Q: The target is an FAD-dependent urate hydroxylase HpyO/Asp monooxygenase CreE-like FAD/NAD(P)-binding domain-containing protein from Citrobacter: MKKTTVAIIGMGPRGLSILERICAQHAQRKQNEHINIVIVDKNAMGVGAHSLSQPDHLLVNTVACQITLFGDATVKNAGSFRSGPCFHQWANEQGYKNVDGRYLKDVAGKPIDANDYLPRRLLGEYLNWFYHEIIKSLPDNISVTQINQQANNILIQDDAKSIIVLEDSQRVVADYVYLTTGHSDNAKTFDDHLVERFIANNYKKNERLDYYSTPYPINNLNKITAESNVIVQGIGLTAYDVISQLTIGRGGKFSREDGELRYHPSGKEPGIFIYST

The starting minibinder is: GIISINFFGLFEIEIDPDDFSEDELPILKFNLFYKLKKGFGLSNVTLLFDKKDKTLTIFISNDDGFLEITIDIDDPDDDYFIDIEVDDDGKFFF

Co-folded model of the target and the binder:
Amino acid sequence: MKKTTVAIIGMGPRGLSILERICAQHAQRKQNEHINIVIVDKNAMGVGAHSLSQPDHLLVNTVACQITLFGDATVKNAGSFRSGPCFHQWANEQGYKNVDGRYLKDVAGKPIDANDYLPRRLLGEYLNWFYHEIIKSLPDNISVTQINQQANNILIQDDAKSIIVLEDSQRVVADYVYLTTGHSDNAKTFDDHLVERFIANNYKKNERLDYYSTPYPINNLNKITAESNVIVQGIGLTAYDVISQLTIGRGGKFSREDGELRYHPSGKEPGIFIYST
Amino acid sequence: GIISINFFGLFEIEIDPDDFSEDELPILKFNLFYKLKKGFGLSNVTLLFDKKDKTLTIFISNDDGFLEITIDIDDPDDDYFIDIEVDDDGKFFF
Repeated sequence: MKKTTVAIIGMGPRGLSILERICAQHAQRKQNEHINIVIVDKNAMGVGAHSLSQPDHLLVNTVACQITLFGDATVKNAGSFRSGPCFHQWANEQGYKNVDGRYLKDVAGKPIDANDYLPRRLLGEYLNWFYHEIIKSLPDNISVTQINQQANNILIQDDAKSIIVLEDSQRVVADYVYLTTGHSDNAKTFDDHLVERFIANNYKKNERLDYYSTPYPINNLNKITAESNVIVQGIGLTAYDVISQLTIGRGGKFSREDGELRYHPSGKEPGIFIYST
Repeated sequence: GIISINFFGLFEIEIDPDDFSEDELPILKFNLFYKLKKGFGLSNVTLLFDKKDKTLTIFISNDDGFLEITIDIDDPDDDYFIDIEVDDDGKFFF
């Protein structure tokens, strides 16, 4: 039996898609060929940026009924497809209910609406659930080795094999490697460098000066005190995440009074100023 | 020397003792998911390399069995090759 080792570095949504497609396509082969899939990721399987610990006020930007991990059987040459619930159906099947705009499990509440925008944490749960569904149904000719560490390096040998160097310097030999860990560290802009230099030059005058070229991970904003003034550049999804973290994430609440939406602060919010060009 | 451990002919891990100091106790844990004749197999594996004591300990378990072995790595210049196998009933041997 020929054995092939395929490494997937990073088991977020992209890694999960690769895993699912390898399993579906290889299961249809009649050859005596075995694939061992080695997964290297220190985080929960499948979740990627949809961490199971992130706050529920961070929402997915697509309605729940339009998110599915299950393939469309009309796609040609895609191999076999499993059927199963879309994100909306899955959330209801898990016992989640809508309780005044919060999504809580095993409580009385409204069923989740197909057009709801659900928390990213719940999408993480859906992704993790799908991973385990794949593992439970592995084809006879596929095995999976799950390593909950970070890969530190990948070395290419003369015979075209790859060596994946783990955090502990242990090594895994693979025939093929999929890199799915997107580092979204963009090069800093000229403006970013100017702001950072201003802060460095003036830190002694005001030690609370700070700059976030990205607000993620969103808990980095927890360092901002209620006495601070925060300038948010932009009006996109990232800006809404920042505002949500600094308001609702700090205990603020909205209510509808006389047909108008009112914000009731907790007293822990900083001053928030938004601009856009 | 290299210490190479092969699991079921499916997965291989390598340890280079020169990558570690005597103050380190590297522990690697992983799960191996595979099909047996009688159904789905899951093995939990723990590798403990103790450079100071010159030992490698391998713990491996599934629903049907458990194996714990300790291997002396007395000569750092030698290569070591360990093959861990599983039979159709899910029992481990080496």

Where do they meet?

A: Two binder strands pair with target strands at Val144, Gln146 and Arg171, and the site extends to Ile135 and the Asp140 loop. Residues numbered above 100 are the target's; the rest are the binder's unless marked. Every structure and outcome here is computed, not measured.

Q: Glu12 grazes Val172 and Val173. Where does E12Y stand against the starting design in predicted binding?

A: Behind it, with no reliable placement on the target. The ring may be too bulky for this strand edge.

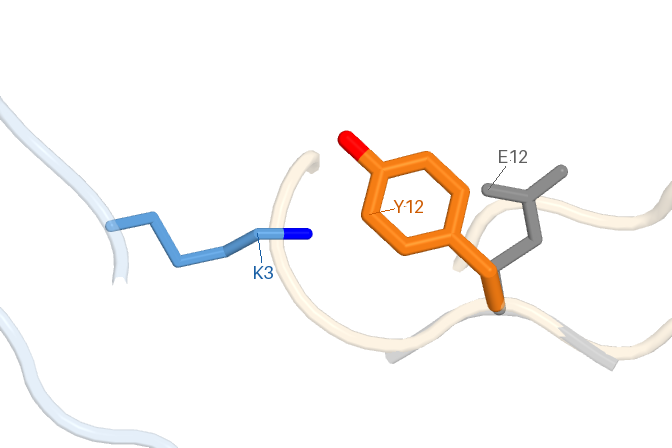
E12Y overlaid on the earlier pose near the target's Lys3, with the old side chain gray, the new orange and target residues blue. Only one of the repeated predictions is pictured each time, with dashes for its possible hydrogen bonds; the text follows the consensus of the predictions, so the two can differ.

Q: Phe11 rests against the target's Val38, Thr145, Ile147 and Val172, Phe20 against Ser169, and Leu32 against Thr145. Would F11V, F20K and L32F give a firmer predicted hold?

A: No, a looser one, and the docking is uncertain. Three hydrophobic side chains change together, so none can be singled out.

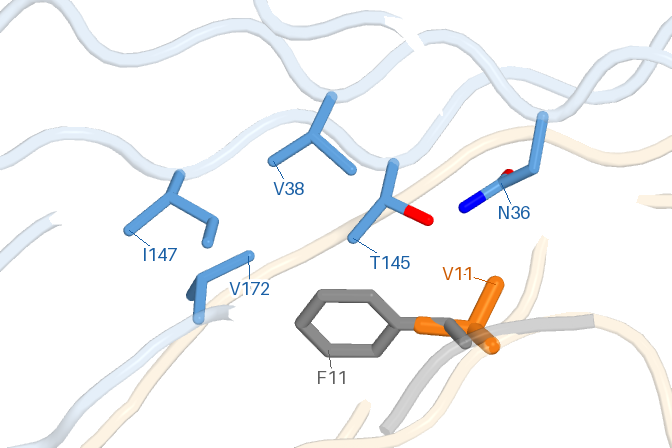
F11V overlaid on the earlier pose, near the target's Val38, Thr145, Ile147 and Val172.

Q: Ile13 lies against Arg171. Does I13E retain, exceed or fall short of the running best's predicted binding?

A: It falls short, without a dependable pose. Despite the arginine, nearby Ile147, Leu166 and Val172 probably make poor surroundings for a charge.

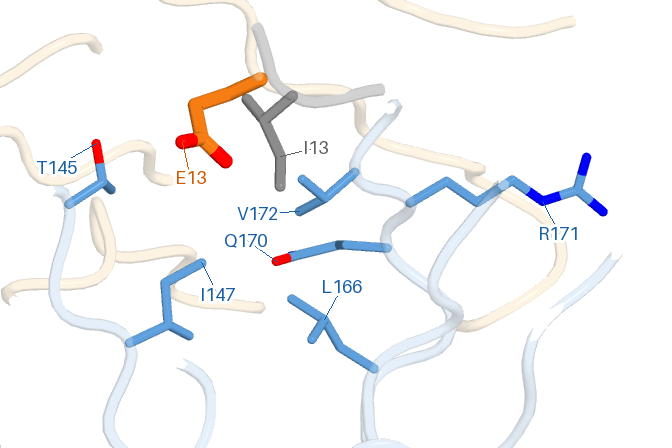
I13E overlaid on the earlier pose, near Ile147, Leu166, Arg171 and Val172.

Q: Pro26 brushes Asp168 and Gln170. Is predicted binding impaired by P26G?

A: Not at all; it's enhanced, making this the running best. Glycine touches the same residues just as lightly, so contacts don't explain it. Removing proline may let the strand settle.

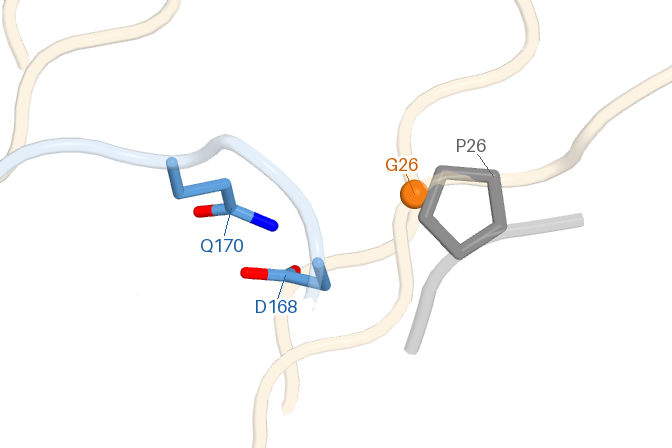
P26G beside Asp168 and Gln170.

Q: Ile27 skims Gln149, Asp168 and Gln170, while Phe40 leans on Ile135. Is the I27V, F40R variant a stronger predicted binder?

A: Yes, stronger, and both swaps carry forward. Val27 stays peripheral, and Leu28 gains contact with Asp168. Arg40 lies along Lys136, Ser137 and Leu138, hydrogen-bonding to the backbone of Lys136 and Leu138. Arginine suits the exposed carbonyls at a helix end, though neither swap is tested alone.

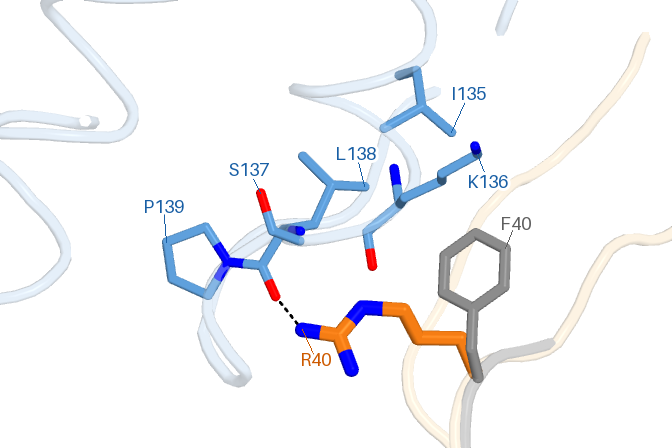
F40R beside Ile135, Lys136, Ser137 and Leu138.

Q: Ile15 contacts Gln170, and Tyr34 grazes Ser143. Do I15V and Y34E improve predicted binding?

A: No, they bring a large regression. Val15 keeps its contact and Glu34 settles against Ser143, but Lys35 loses its salt bridge to Asp140, and Arg40 its bond to Leu138. The new acid may distract neighboring Lys35.

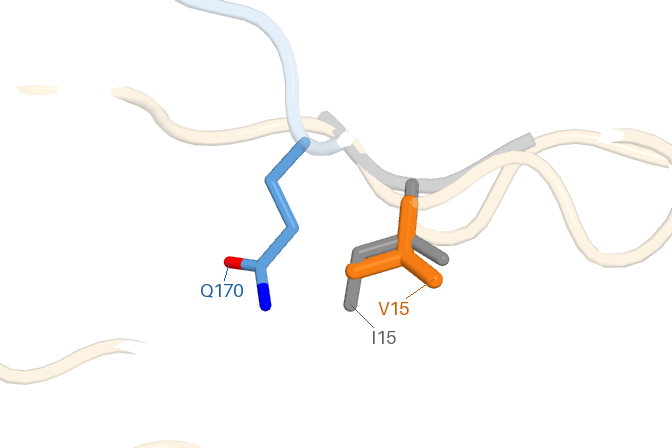
I15V beside Gln170.

Q: Phe11 now covers the target's Val38, Thr145 and Val172, and Glu24 brushes Ser169. Where does the F11A, E24R variant stand in predicted binding?

A: Far behind the running best, although Arg40 gains a salt bridge to Asp140. Ala11 hardly reaches the target's Asn36 and Thr145, and Arg24 only skims Asp168. Alanine plausibly leaves a gap with nothing to compensate.

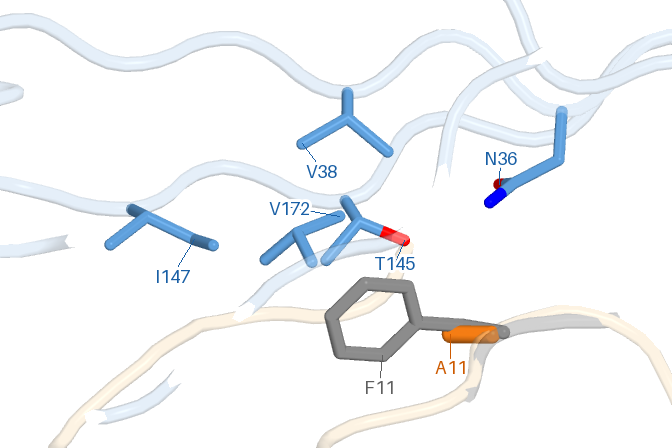
F11A near the target's Asn36, Val38, Thr145 and Val172.

Q: Glu12 skims Arg171 through Val173, Asp19 forms a salt bridge with Arg171, and Leu32 rests on Thr145. Would E12D, D19N and L32R tighten the predicted hold?

A: No, they loosen it greatly. Asp12 pairs with the Val173 backbone and Arg32 hydrogen-bonds to Ser143. However, the salt bridge, the leucine's packing and Leu10's bond to the target's Asn36 all go, probably outweighing those gains.

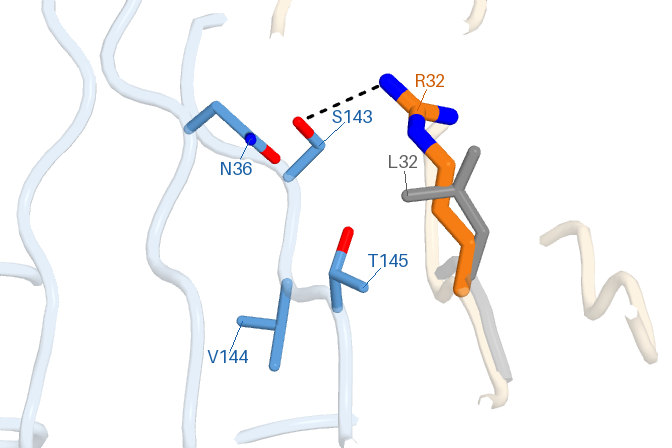
L32R near Ser143, Val144 and Thr145.

Q: Phe11 covers its hydrophobic patch, Glu14 pairs with Arg171's backbone and touches Val173, and Asn31 pairs with Gln146. Does the F11L, E14L, N31Q variant retain, exceed or fall short of the running best's predicted binding?

A: It retains it, and isn't kept. Leu11 holds only Thr145, Leu14 adds packing against Arg171, Gln31 adds a hydrogen bond to Gln146, and Glu12 pairs with Val173. Lost packing at positions 11, 13, 28 and 33 may cancel the gains.

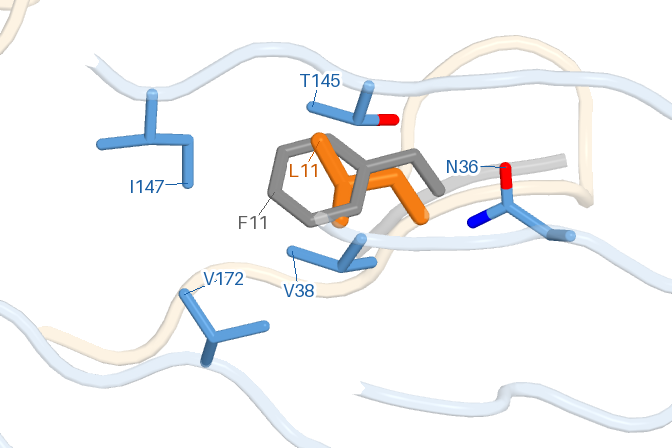
F11L near the target's Val38, Thr145 and Val172.

Q: Lys29 grazes Ile147 and Asn148. Is predicted binding impaired by K29E?

A: No, it's preserved, and the running best stands. Glu29 only brushes Asn148, and Arg40 loses its bond to Lys136. Position 29 seems too peripheral for charge to matter.

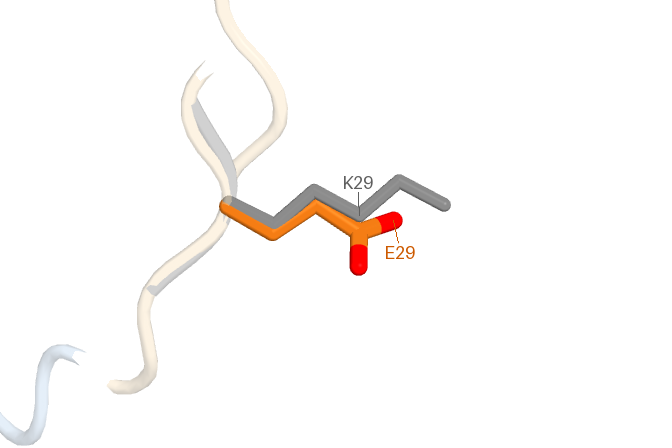
K29E, with no target residue close enough to draw.

Q: Asn31 pairs with Gln146, Phe33 lies across Ile135, Val144 and Gln146, and Lys35 forms its salt bridge with Asp140. Is the N31D, F33L, K35H variant a stronger predicted binder?

A: No, it's far weaker. Asp31 and Leu33 keep the same partners. His35 trades the salt bridge for hydrogen bonds to the Leu138 and Pro139 backbone, while Arg40 loses its bond to Leu138. The lost charge pair and leucine's smaller surface may both contribute.

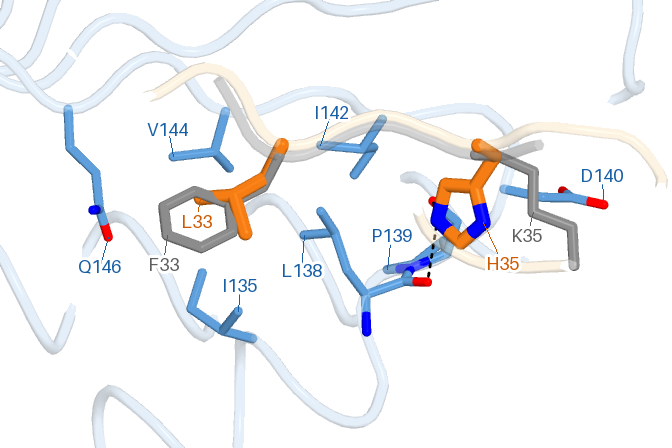
F33L and K35H near Ile135, Pro139, Asp140 and Val144.

Q: Glu14 meets Arg171 and Val173, while Leu28 nestles among Gln149, Leu166, Asp168 and Gln170. Do E14L and L28Q improve predicted binding?

A: No, they are a regression. Leu14 keeps only the backbone pairing. Gln28 hydrogen-bonds to Gln149 and Asp168 but leaves Leu166, and Leu32 loses Thr145. Since E14L was tolerated earlier, the lost hydrophobic contact at 28 is the likelier cause.

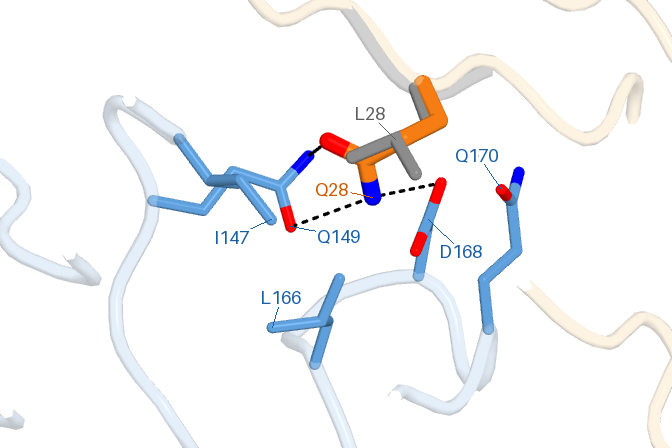
L28Q near Gln149, Leu166, Asp168 and Gln170.

Q: Ile15 contacts Gln170, Lys35 pairs with Asp140, and Arg40 bonds to the Lys136 and Leu138 backbone. Where does the I15Y, K35H, R40V variant stand in predicted binding?

A: Behind the running best. Tyr15 hydrogen-bonds to Gln170, and His35 to Leu138, Pro139 and Asp140, but Val40 merely touches Leu138. Phe20 and Leu28 also lose contacts. The new bonds apparently cannot replace what the two basic side chains provided.

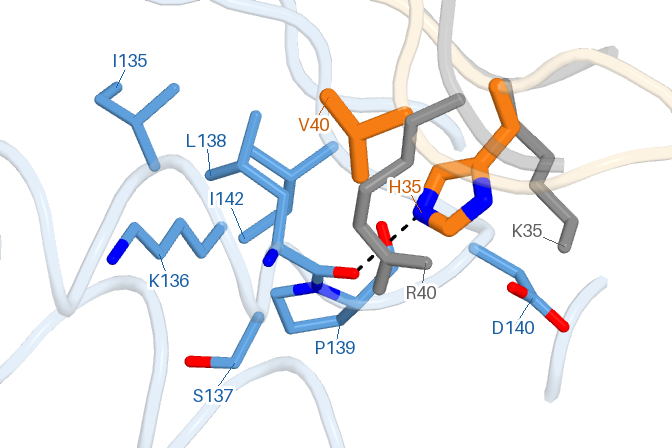
R40V and K35H near Lys136, Leu138, Pro139 and Asp140.

Q: Phe11 covers the target's Val38, Thr145 and Val172, Glu14 meets Arg171 and Val173, and Lys29 grazes Ile147 and Asn148. Would F11T, E14L and K29E give a firmer predicted hold?

A: Yes, firmer, and all three are kept. Thr11 hydrogen-bonds to the target's Asn36 and Thr145, Leu14 lies against Arg171 and Val173, and Glu29 makes no lasting contact. Glu12 pairs with Val173, and Leu10 gains a backbone bond to the target's Lys3. Threonine's hydroxyl may repay the lost ring as alanine could not, though no variant isolates it.

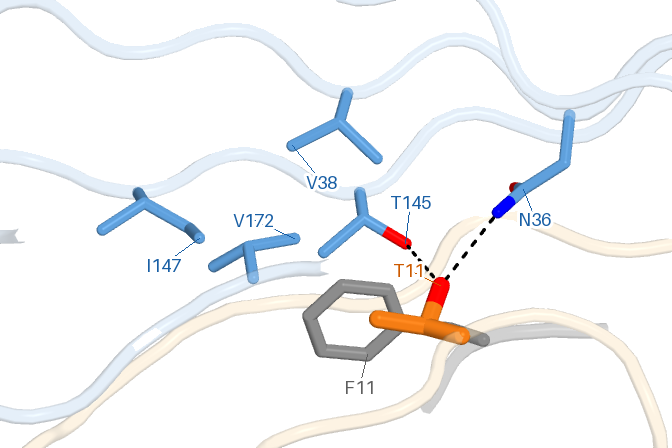
F11T near the target's Asn36, Val38 and Thr145.

Q: Which design comes out best overall?

A: That one, carrying F11T, E14L, P26G, I27V, K29E and F40R. It has a confidently modelled interface and far better predicted binding than the start: GIISINFFGLTEILIDPDDFSEDELGVLEFNLFYKLKKGRGLSNVTLLFDKKDKTLTIFISNDDGFLEITIDIDDPDDDYFIDIEVDDDGKFFF

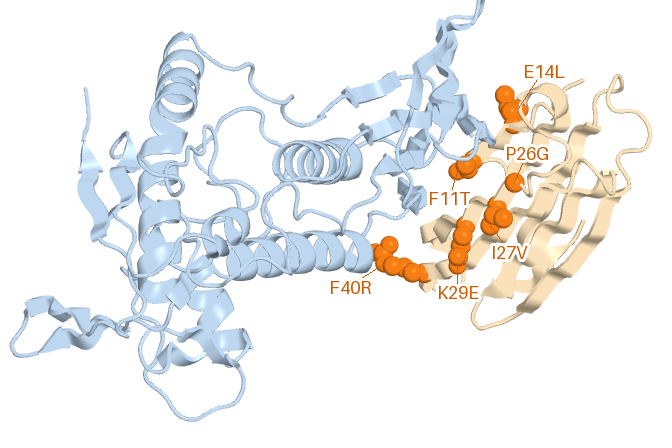
The final complex, with the target pale blue, the binder pale orange and changed side chains as orange spheres.

Q: What does this target want from a binder?

A: The predictions favor two paired strands, with binder positions 12 and 14 along Val173 and Arg171, and 31 and 33 along Gln146 and Val144. Hydrophobic side chains support them: Ile13, Leu14, Leu28 against Leu166, Phe30 against Ile147, Leu32 against Thr145, and Phe33 against Ile135. Polar partners complete the interface: Thr11 for the target's Asn36 and Thr145, Asp16 and Asp19 for Arg171, Lys35 for Asp140, and Arg40 for the backbone at the helix end. Glycine is favored over proline at 26, while 29 tolerates either charge.

They disfavor tyrosine at 12 and glutamate at 13. Less certainly, because those swaps come in groups, they also disfavor alanine at 11, polar residues at 28 or 32, and giving up a salt bridge for extra hydrogen bonds.